# Designing a minibinder against a type III restriction endonuclease

Target, subunit R of a type III restriction endonuclease from Gammaproteobacteria (possibly a single domain): MVQHLKAKQLSDDEINNVLSNHRPLIAKVIYTQMAAHFWEKADTYEVEVRSGFTPLKSCAYTIAVGQAVNSYRDTVVDKGKIKQMLFGGFSKCLYPVQKFDSDTERRFAVILERDAQKWFKPAKGQFKIYYRDGVEHPEYVPDFVAETNDCVLMVETKLQAEMTDAVVQAKADAACKWCQNASAHLLKYGGKAWKYLLIPHDEVKENFQLGDYVQKFAQL

Starting binder, 85 residues: GRRRRKRLARRIRLVESEDENGKKYITIINEPILVPADEELEDEDDNVFYYDIDNMDSELVRLFLRQMMENADDDDDDFDDFDDD

Here is the predicted structure of the unmutated complex.
């Protein structure tokens, strides 16, 4: 028995129907992080990208029984509740449903669904990018990865006031180095260069083209 | 001109749970999987669904497909025919 959740109009209603009609628990799912990653140095991260990408990670989202799946295009009335909402209707996202941390992220997904070829929000461990925060080396997880005709974009959105924070800059530096290494590796195989974008929240407007952000914010 | 040996698909699993107050939840698990290119998956389970990931001109899709095939084939497959030599 095979079912599909592919079409935008089917996503909204069929996802809700599927979620509402299913029965209690089938065998417990083992959530496996599959990683082909490499050792990194403690003080200064060297991003390693040899064979270098991991398989696409599983993702999981939990909602209450009876909770709706919203179209990503729907205007969010209570933006304070957006983190609890589940969105669908995507045709270009690698995952059929998505949660957003802010309405800025939802609006950027509107841009991506219009202008990108494919995109997704990475799960933890997808790229294994680490940055220094005092004595800790936490993982950086980008907000988006998006493919255009010419390149692949690793995207972060941040409030303008946060742009000078040391942690924000440490994440951006690690991400830029990762993208540089990924570009060097992938160009051997005829692939696309990867570019890091750090976009202020107030610059995210649905009527701008994705190419405008690449031109304005890509750091070479 | 390469025949596709595998394709990238999604397995969606729905798992119900209940908190200590009796409130019920559904966890939606999206698992990327490799599927033989010419084979349909059949599933007798009401809580498991399969979807293709569109395989158009997308480097991300090809990259992940390649990576998943290499990981799955480390044991004994002698090819990465994707790279038409």
């Amino acid at each position: 028995m095979v079912q599909h959740l592919k079409a935008k109009q089917l996503s909204d209603d069929e996802i809700n129907n599927v979620l509402s009609n299913h029965r209690p628990l089938i065998a417990k799912v083992i959530y496996t992080q599959m990683a082909a990653h490499f050792w990194e140095k403690a003080d200064t991260y060297e991003v390693e990208v040899r064979s270098g990408f991991t398989p696409l990670k599983s993702c999981a989202y939990t909602i209450a029984v009876g909770q709706a799946v919203n179209s990503y295009r729907d205007t969010v009335v209570d933006k304070g509740k957006i983190k609890q909402m589940l969105f669908g209707g995507f045709s270009k996202c690698l995952y059929p449903v998505q949660k957003f941390d802010s309405d800025t992220e939802r609006r950027f997904a509107v841009i991506l669904e219009r202008d990108a070829q494919k995109w997704f929000k990475p799960a933890k461990g997808q790229f294994k990018i680490y940055y220094r925060d005092g004595v800790e080396h936490p993982e950086y997880v980008p907000d988006f990865v998006a493919e255009t005709n010419d390149c692949v974009l690793m995207v972060e959105t941040k409030l303008q006031a946060e742009m000078t924070d040391a942690v924000v800059q440490a994440k951006a530096d690690a991400a830029c180095k990762w993208c540089q290494n990924a570009s060097a590796h992938l160009l051997k195989y005829g692939g696309k260069a990867w570019k890091y974008l750090l976009i202020p929240h107030d610059e995210v407007k649905e009527n701008f083209q994705l190419g405008d952000y690449v031109q304005k914010f890509a750091q070479l | 001109g390469r025949r596709r040996r595998k394709r990238l698909a999604r397995r969606i699993r729905l798992v119900e749970s209940e908190d200590e107050n009796g409130k019920k939840y559904i966890t939606i698990i999206n698992e990327p999987i490799l599927v033989p290119a010419d084979e349909e998956l059949e599933d007798e389970d009401d809580n498991v669904f399969y979807y293709d990931i569109d395989n158009m001109d997308s480097e991300l899709v090809r990259l992940f497909l390649r990576q998943m095939m290499e990981n799955a084939d480390d044991d004994d497959d002698d090819f990465d025919d994707f790279d038409d030599d």

The site centered on target strand C59 to A64, which paired with the binder's second strand through backbone hydrogen bonds. Nearby, the binder's first strand met the target loop L94 to V97. The binder's first helix lay across target F53 to L56 and a patch that included target K118, F120, E147 and W194.

Every structure and effect described here was computed rather than measured. Each variant was made from, and compared with, the best design so far, called the parent. Residues belong to the binder unless marked as the target's.

## The paired strand and its surroundings

Taken as a set, I12M/I53F/N71L appeared neutral for predicted binding. The larger F53 rested against target L94, which isoleucine had only grazed, but M12 lost most of the contact with target P96. L71 lay on target P55 as asparagine had. The gain and loss may have offset each other, and the starting design remained the parent.

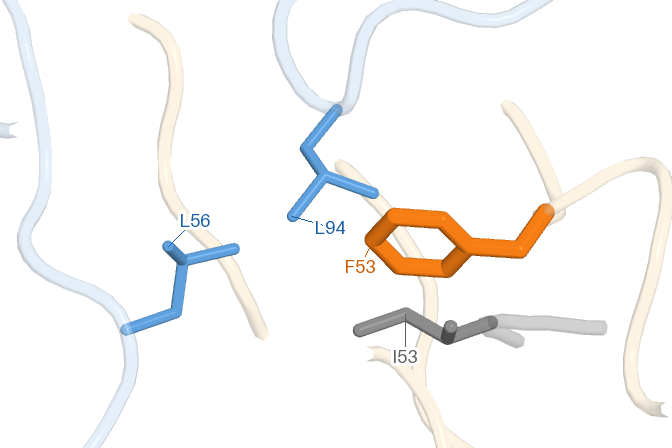
I53F is shown beside target L56 and L94, with the old side chain gray, the new one orange and target residues blue. Dashes in these pictures mark polar contacts in a single prediction; some don't hold up in repeat predictions, and the text doesn't count them.

According to the prediction, the E16Y/I26L/I53V variant bound much like the parent, and it was set aside. Y16 settled against target V65, while L26 gave up its own contact there and V53 stayed peripheral. The hydrogen bond between position 26 and target I63 survived, as a bond between backbones often can when a side chain changes.

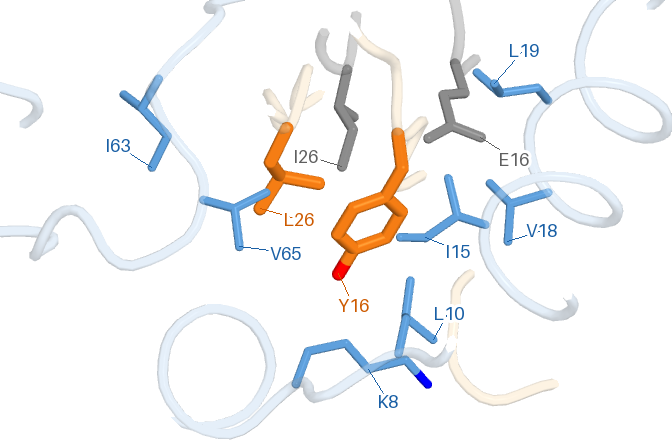
I26L and E16Y are shown with target residues including I15, L19, I63 and V65.

With Y25M/Y51G/E59H, recognition of the target was predicted to deteriorate, so the parent stayed. The binder adopted a different pose, in which H59 lost the glutamate's contacts with target E147, G191 and K192. M25 preserved the tyrosine's packing. Position 51 had no stable target contact before or after, although glycine could have loosened the third strand. No single replacement could be blamed.

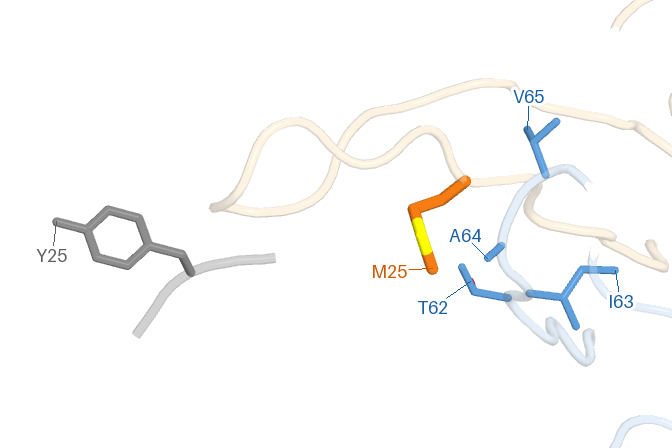
Y25M is shown along target T62 to V65, with the old binder overlaid on the new pose.

Variant I28M/V61D/N71W roughly matched the parent in predicted affinity. M28 kept its backbone bond to target Y61 and added packing on target V97. D61 turned a nonpolar contact with target K118 into a salt bridge, and W71 stayed on target P55. Exposed salt bridges often barely repay the cost of displacing water, which may have limited the benefit. The variant was not kept.

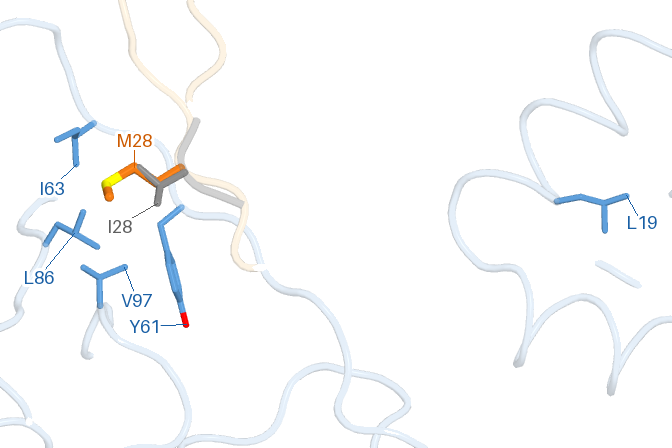
I28M is shown among target L19, Y61, I63, L86 and V97.

The computed effect of R10Q/E16R/F64D on binding was neutral, leaving the parent in place. F64 had nestled among target L56, L94, F120 and Q126, whereas the charged D64 made no lasting contact, and neither did R16. Q10 still bonded to the backbone of target L94. The binder took a different pose, but the contacts did not explain why losing the aromatic ring cost so little.

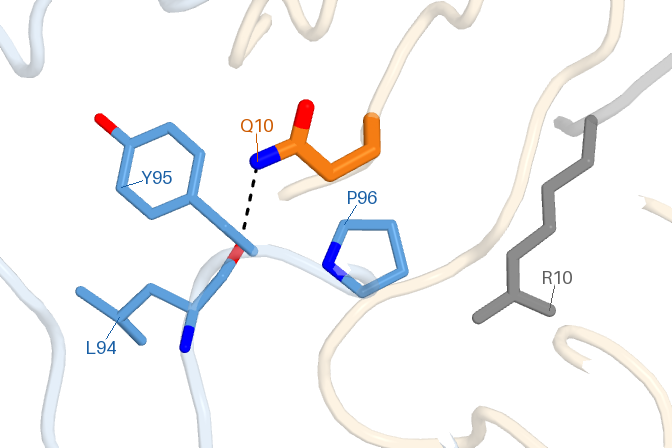
R10Q is shown beside target L94, Y95 and P96, with the old binder overlaid on the new pose.

Taken together, I26L/E31V/E59G appeared to leave predicted binding unchanged and were not retained. L26 again kept its strand pairing while losing target V65, and V31 remained marginal. G59 preserved the backbone hydrogen bond to target E147 but lost the contacts with target G191 and K192. Removing a negative charge close to target E147 may have compensated.

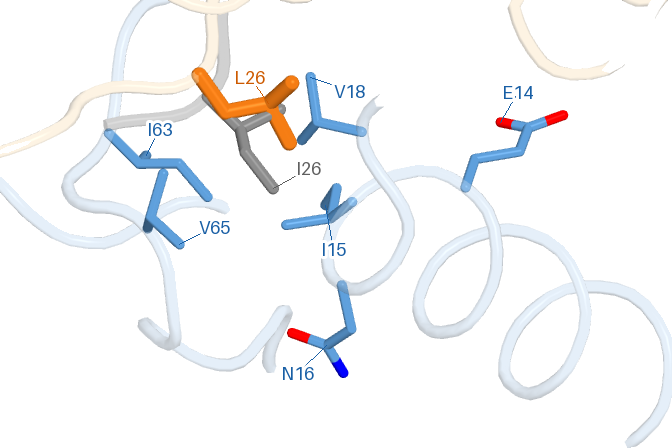
I26L is shown near target I15, V18, I63 and V65, with the old binder overlaid on the new pose.

## The strands, the target loop and the helix face

According to the prediction, the E31Q variant bound about as well as the parent, which was retained. Both glutamate and glutamine merely brushed target S58, suggesting that the charge at this position mattered little.

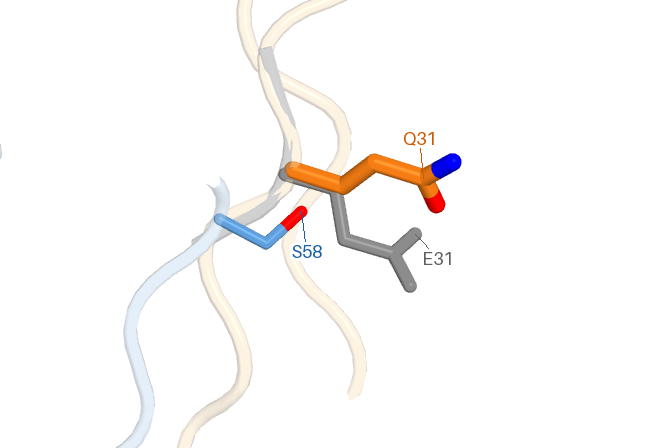
E31Q is shown beside target S58, with the old binder overlaid on the new pose.

With N30Q, recognition of the target was predicted to improve. Asparagine had paired with the backbone of target C59 and rested on target Y95 and P96. Glutamine kept the pairing and the contact with target Y95, but now lay against target V97 and hydrogen-bonded to its backbone. The extra methylene probably put that backbone within easier reach of the amide. This variant became the parent.

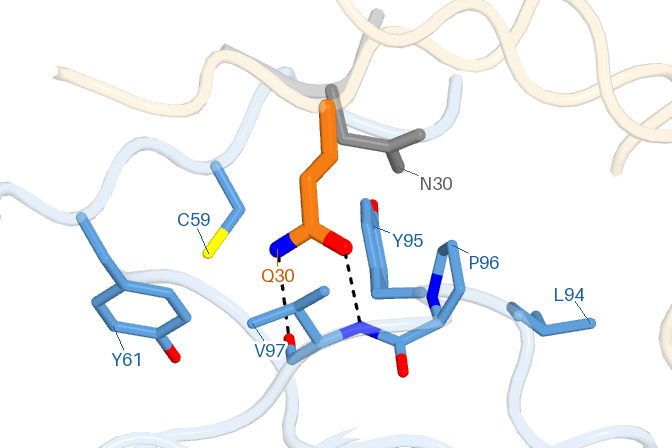
N30Q is shown with target C59, Y61 and L94 to V97.

Variant I12L/Q30N/E59L was level with the new parent in predicted affinity and did not displace it. L12 still covered target P96, while L59 lost the glutamate's hydrogen bonds. In the shifted pose, the restored asparagine reached the backbone of target V97, which it had not done originally. That bond may therefore have mattered more than which amide supplied it.

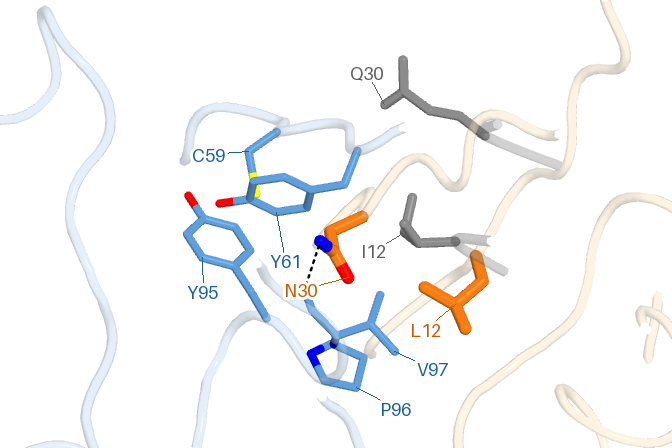
Q30N and I12L are shown with target C59, Y61 and Y95 to V97, with the old binder overlaid on the new pose.

The predicted effect of I26E/D52P/D54R on binding was neutral, and the set was dropped. E26 maintained the backbone bond to target I63 without the packing on target V65. Position 52 remained out of steady contact, and R54, like the aspartate, only skimmed the target. These drastic chemical changes were probably tolerated because the side chains contributed little to the interface.

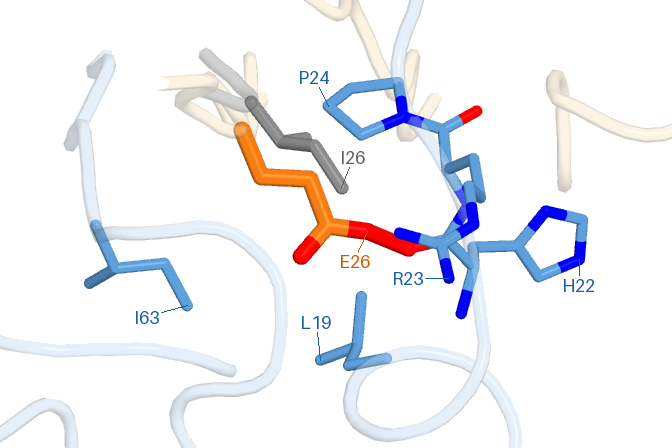
I26E is shown near target L19, H22, R23, P24 and I63, with the old binder overlaid on the new pose.

Taken on its own, M68Q appeared neutral for predicted binding. Glutamine kept methionine's contact with target P55 and added both packing on target L56 and a hydrogen bond to its backbone. Elsewhere, I53 slipped away from target L94, possibly canceling the gain. The parent was unchanged.

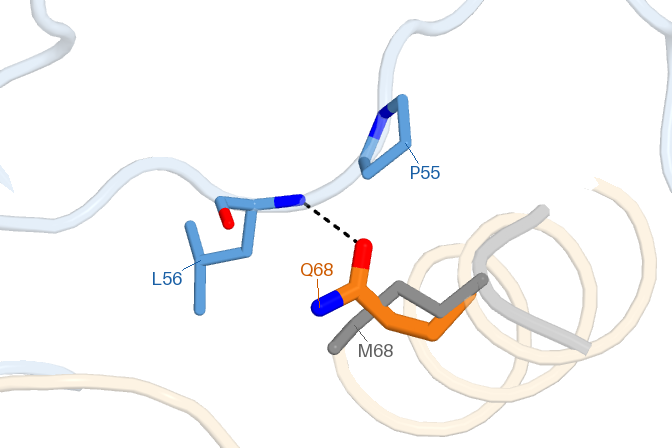
M68Q is shown against target P55 and L56, with the old binder overlaid on the new pose.

According to the prediction, the L8A/K23F/I28R variant bound far worse than the parent, and it was discarded. In the parent, L8 lay on target L56, K23 grazed target A64, and I28 paired with target Y61. The variant could not be placed reliably, so its contacts were unknown. Lost leucine packing or an arginine in largely nonpolar surroundings were plausible causes, but neither was isolated.

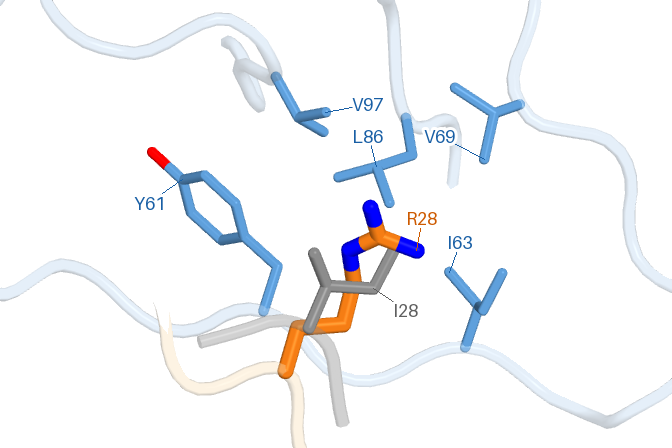
I28R is shown among target Y61, I63, V69, L86 and V97, with the variant overlaid on the parent's pose.

With E31S/Q67I/M68R, recognition was expected to continue essentially unaltered, and the parent stayed. S31 gained a hydrogen bond to target S58. Meanwhile, I67 lost the glutamine's contacts with target F53 to P55, and R68 no longer rested on target P55. Either this part of the helix contributed little, or gains elsewhere, including a bond from R10 to the backbone of target F90, made up the difference.

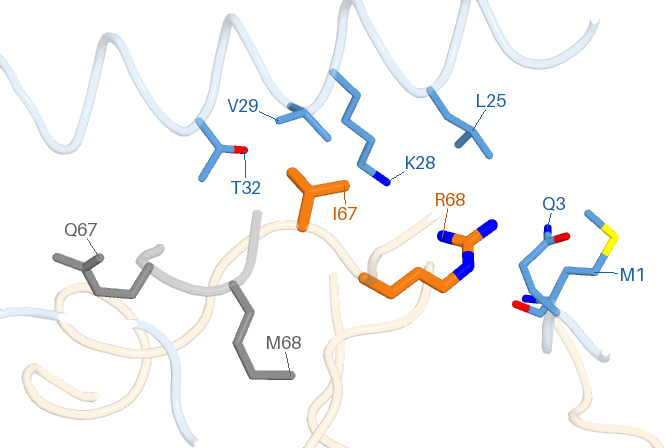
Q67I and M68R are shown near target M1, Q3, L25, K28, V29 and T32, with the old binder overlaid on the new pose.

Variant Q30Y had lower predicted affinity than the parent, so glutamine was retained. Tyrosine preserved the strand pairing and lay against target C59, Y95 and P96, but it bonded to the backbone of target L94 instead of target V97. Ample packing thus seemed a poor substitute for the bond to target V97, in agreement with both observations of asparagine here.

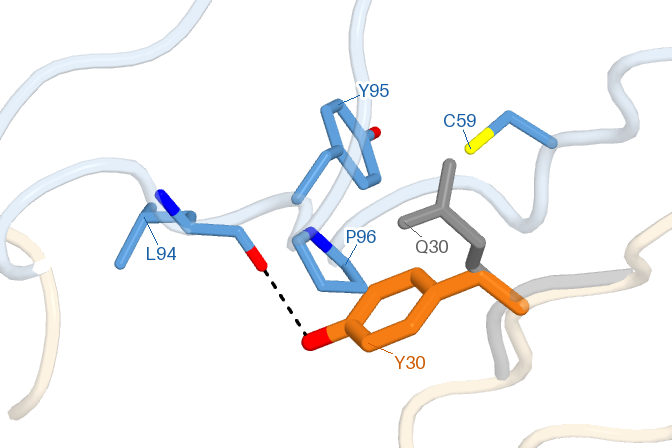
Q30Y is shown with target C59 and L94 to P96, with the old binder overlaid on the new pose.

## The flanks of the interface

The computed effect of R10M/Q67E/M68Q on binding was positive, and this variant became the parent. M10 gave up arginine's bond to the backbone of target C93 and lay against target Y95 and P96, whose rings suit a flexible nonpolar side chain. E67 kept the packing on target F53 to P55 but lost a hydrogen bond, while Q68 again bonded to the backbone of target L56. Because M68Q alone had been neutral, the gain probably required at least one of its companions.

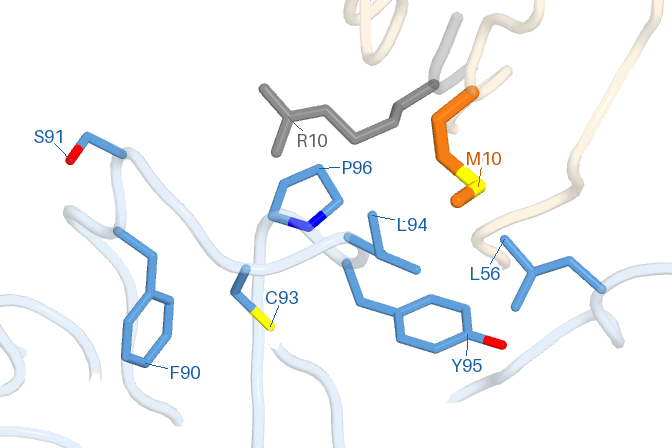
R10M is shown with target L56, F90, S91 and C93 to P96.

Taken as a group, Y25T/E67Q/Q68M appeared neutral for predicted binding and was not adopted. T25 touched target T62 but lost the tyrosine's reach to target I63 and A64. The restored Q67 and M68 maintained the helix packing without the bond to target L56. Tolerance of these reversions pointed toward M10 as the source of the preceding gain, although the accompanying Y25T left room for doubt.

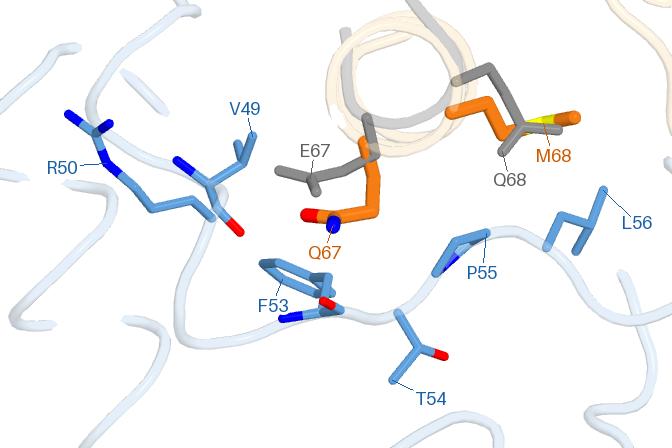
E67Q and Q68M are shown with target V49, R50 and F53 to L56, with the old binder overlaid on the new pose.

According to the prediction, the Y25T variant bound much as the parent did, and tyrosine stayed. Packing at this position again narrowed to target T62, while Y51 gained a bond to the backbone of target F90. The ring at position 25 seemed dispensable, making it less likely that Y25T had masked a cost of the helix reversions.

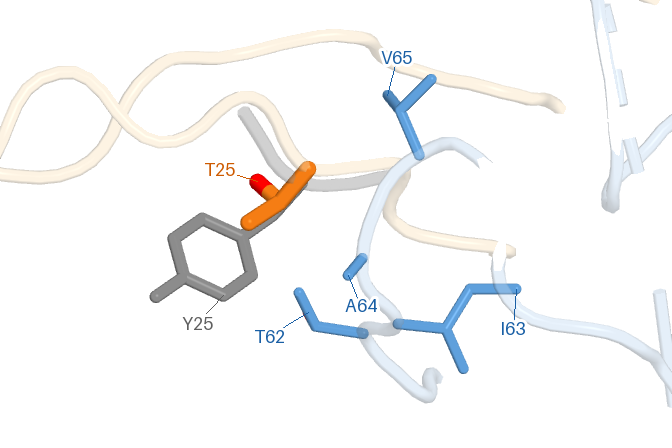
Y25T is shown along target T62 to V65, with the old binder overlaid on the new pose.

With F82S, recognition was predicted to remain about the same, and the replacement was not kept. Neither residue made a lasting target contact from this position in the second helix, which probably explained the indifference.

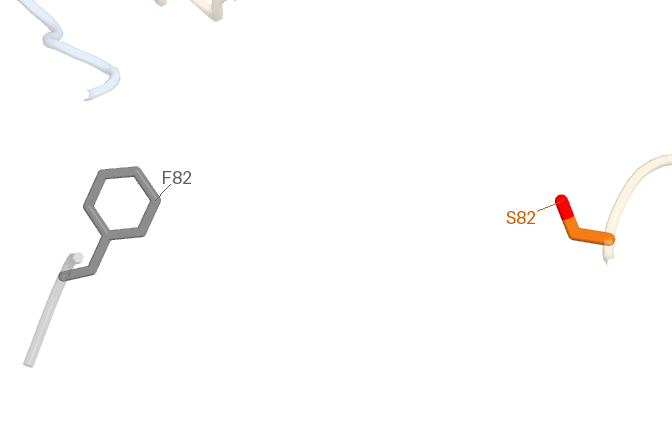
F82S is shown with the old binder overlaid on the new pose and no target residue near enough to draw.

## The interface as a whole

The best design overall carried R10M/N30Q/Q67E/M68Q. It was predicted to bind better than the starting design, and its interface was modeled with confidence.

Final binder: GRRRRKRLAMRIRLVESEDENGKKYITIIQEPILVPADEELEDEDDNVFYYDIDNMDSELVRLFLREQMENADDDDDDFDDFDDD

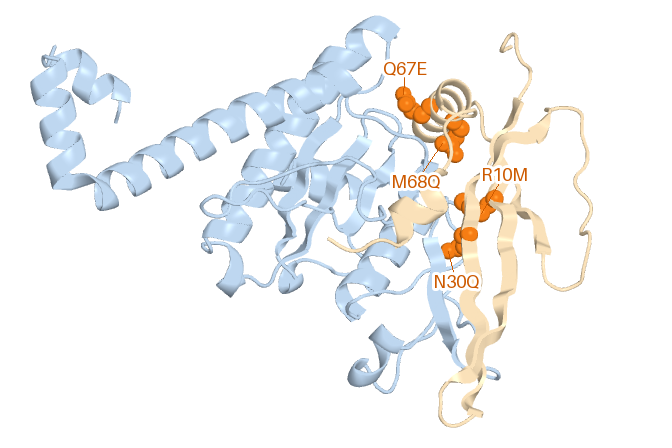
The final complex is shown with the target pale blue, the binder pale orange and the side chains that differ from the start as orange spheres.

The predictions favored a binder strand whose backbone at positions 24, 26, 28 and 30 paired with target V65, I63, Y61 and C59, respectively. The clearest side-chain preference was at position 30, for an amide able to reach the backbone of target V97. Glutamine did so, whereas asparagine managed it only alongside other replacements. Less directly, the results favored methionine at position 10, against target Y95 and P96.

On the helix, the favored design placed hydrophobic L60 and F64 around target F120, bonded to target E147 through S58 and the adjoining backbone, and covered target P55 with E67, Q68 and N71. These were less clearly requirements: S58 and L60 were never varied, and a variant lacking F64 held level. Positions 25, 26, 31, 67, 68 and 71 accepted quite different side chains.

The predictions argued against tyrosine at position 30, against Y25M/Y51G/E59H and, most strongly, against L8A/K23F/I28R. Although those combinations were never separated, the cautious reading was to keep positions 8 and 28 large and nonpolar and to avoid glycine at position 51.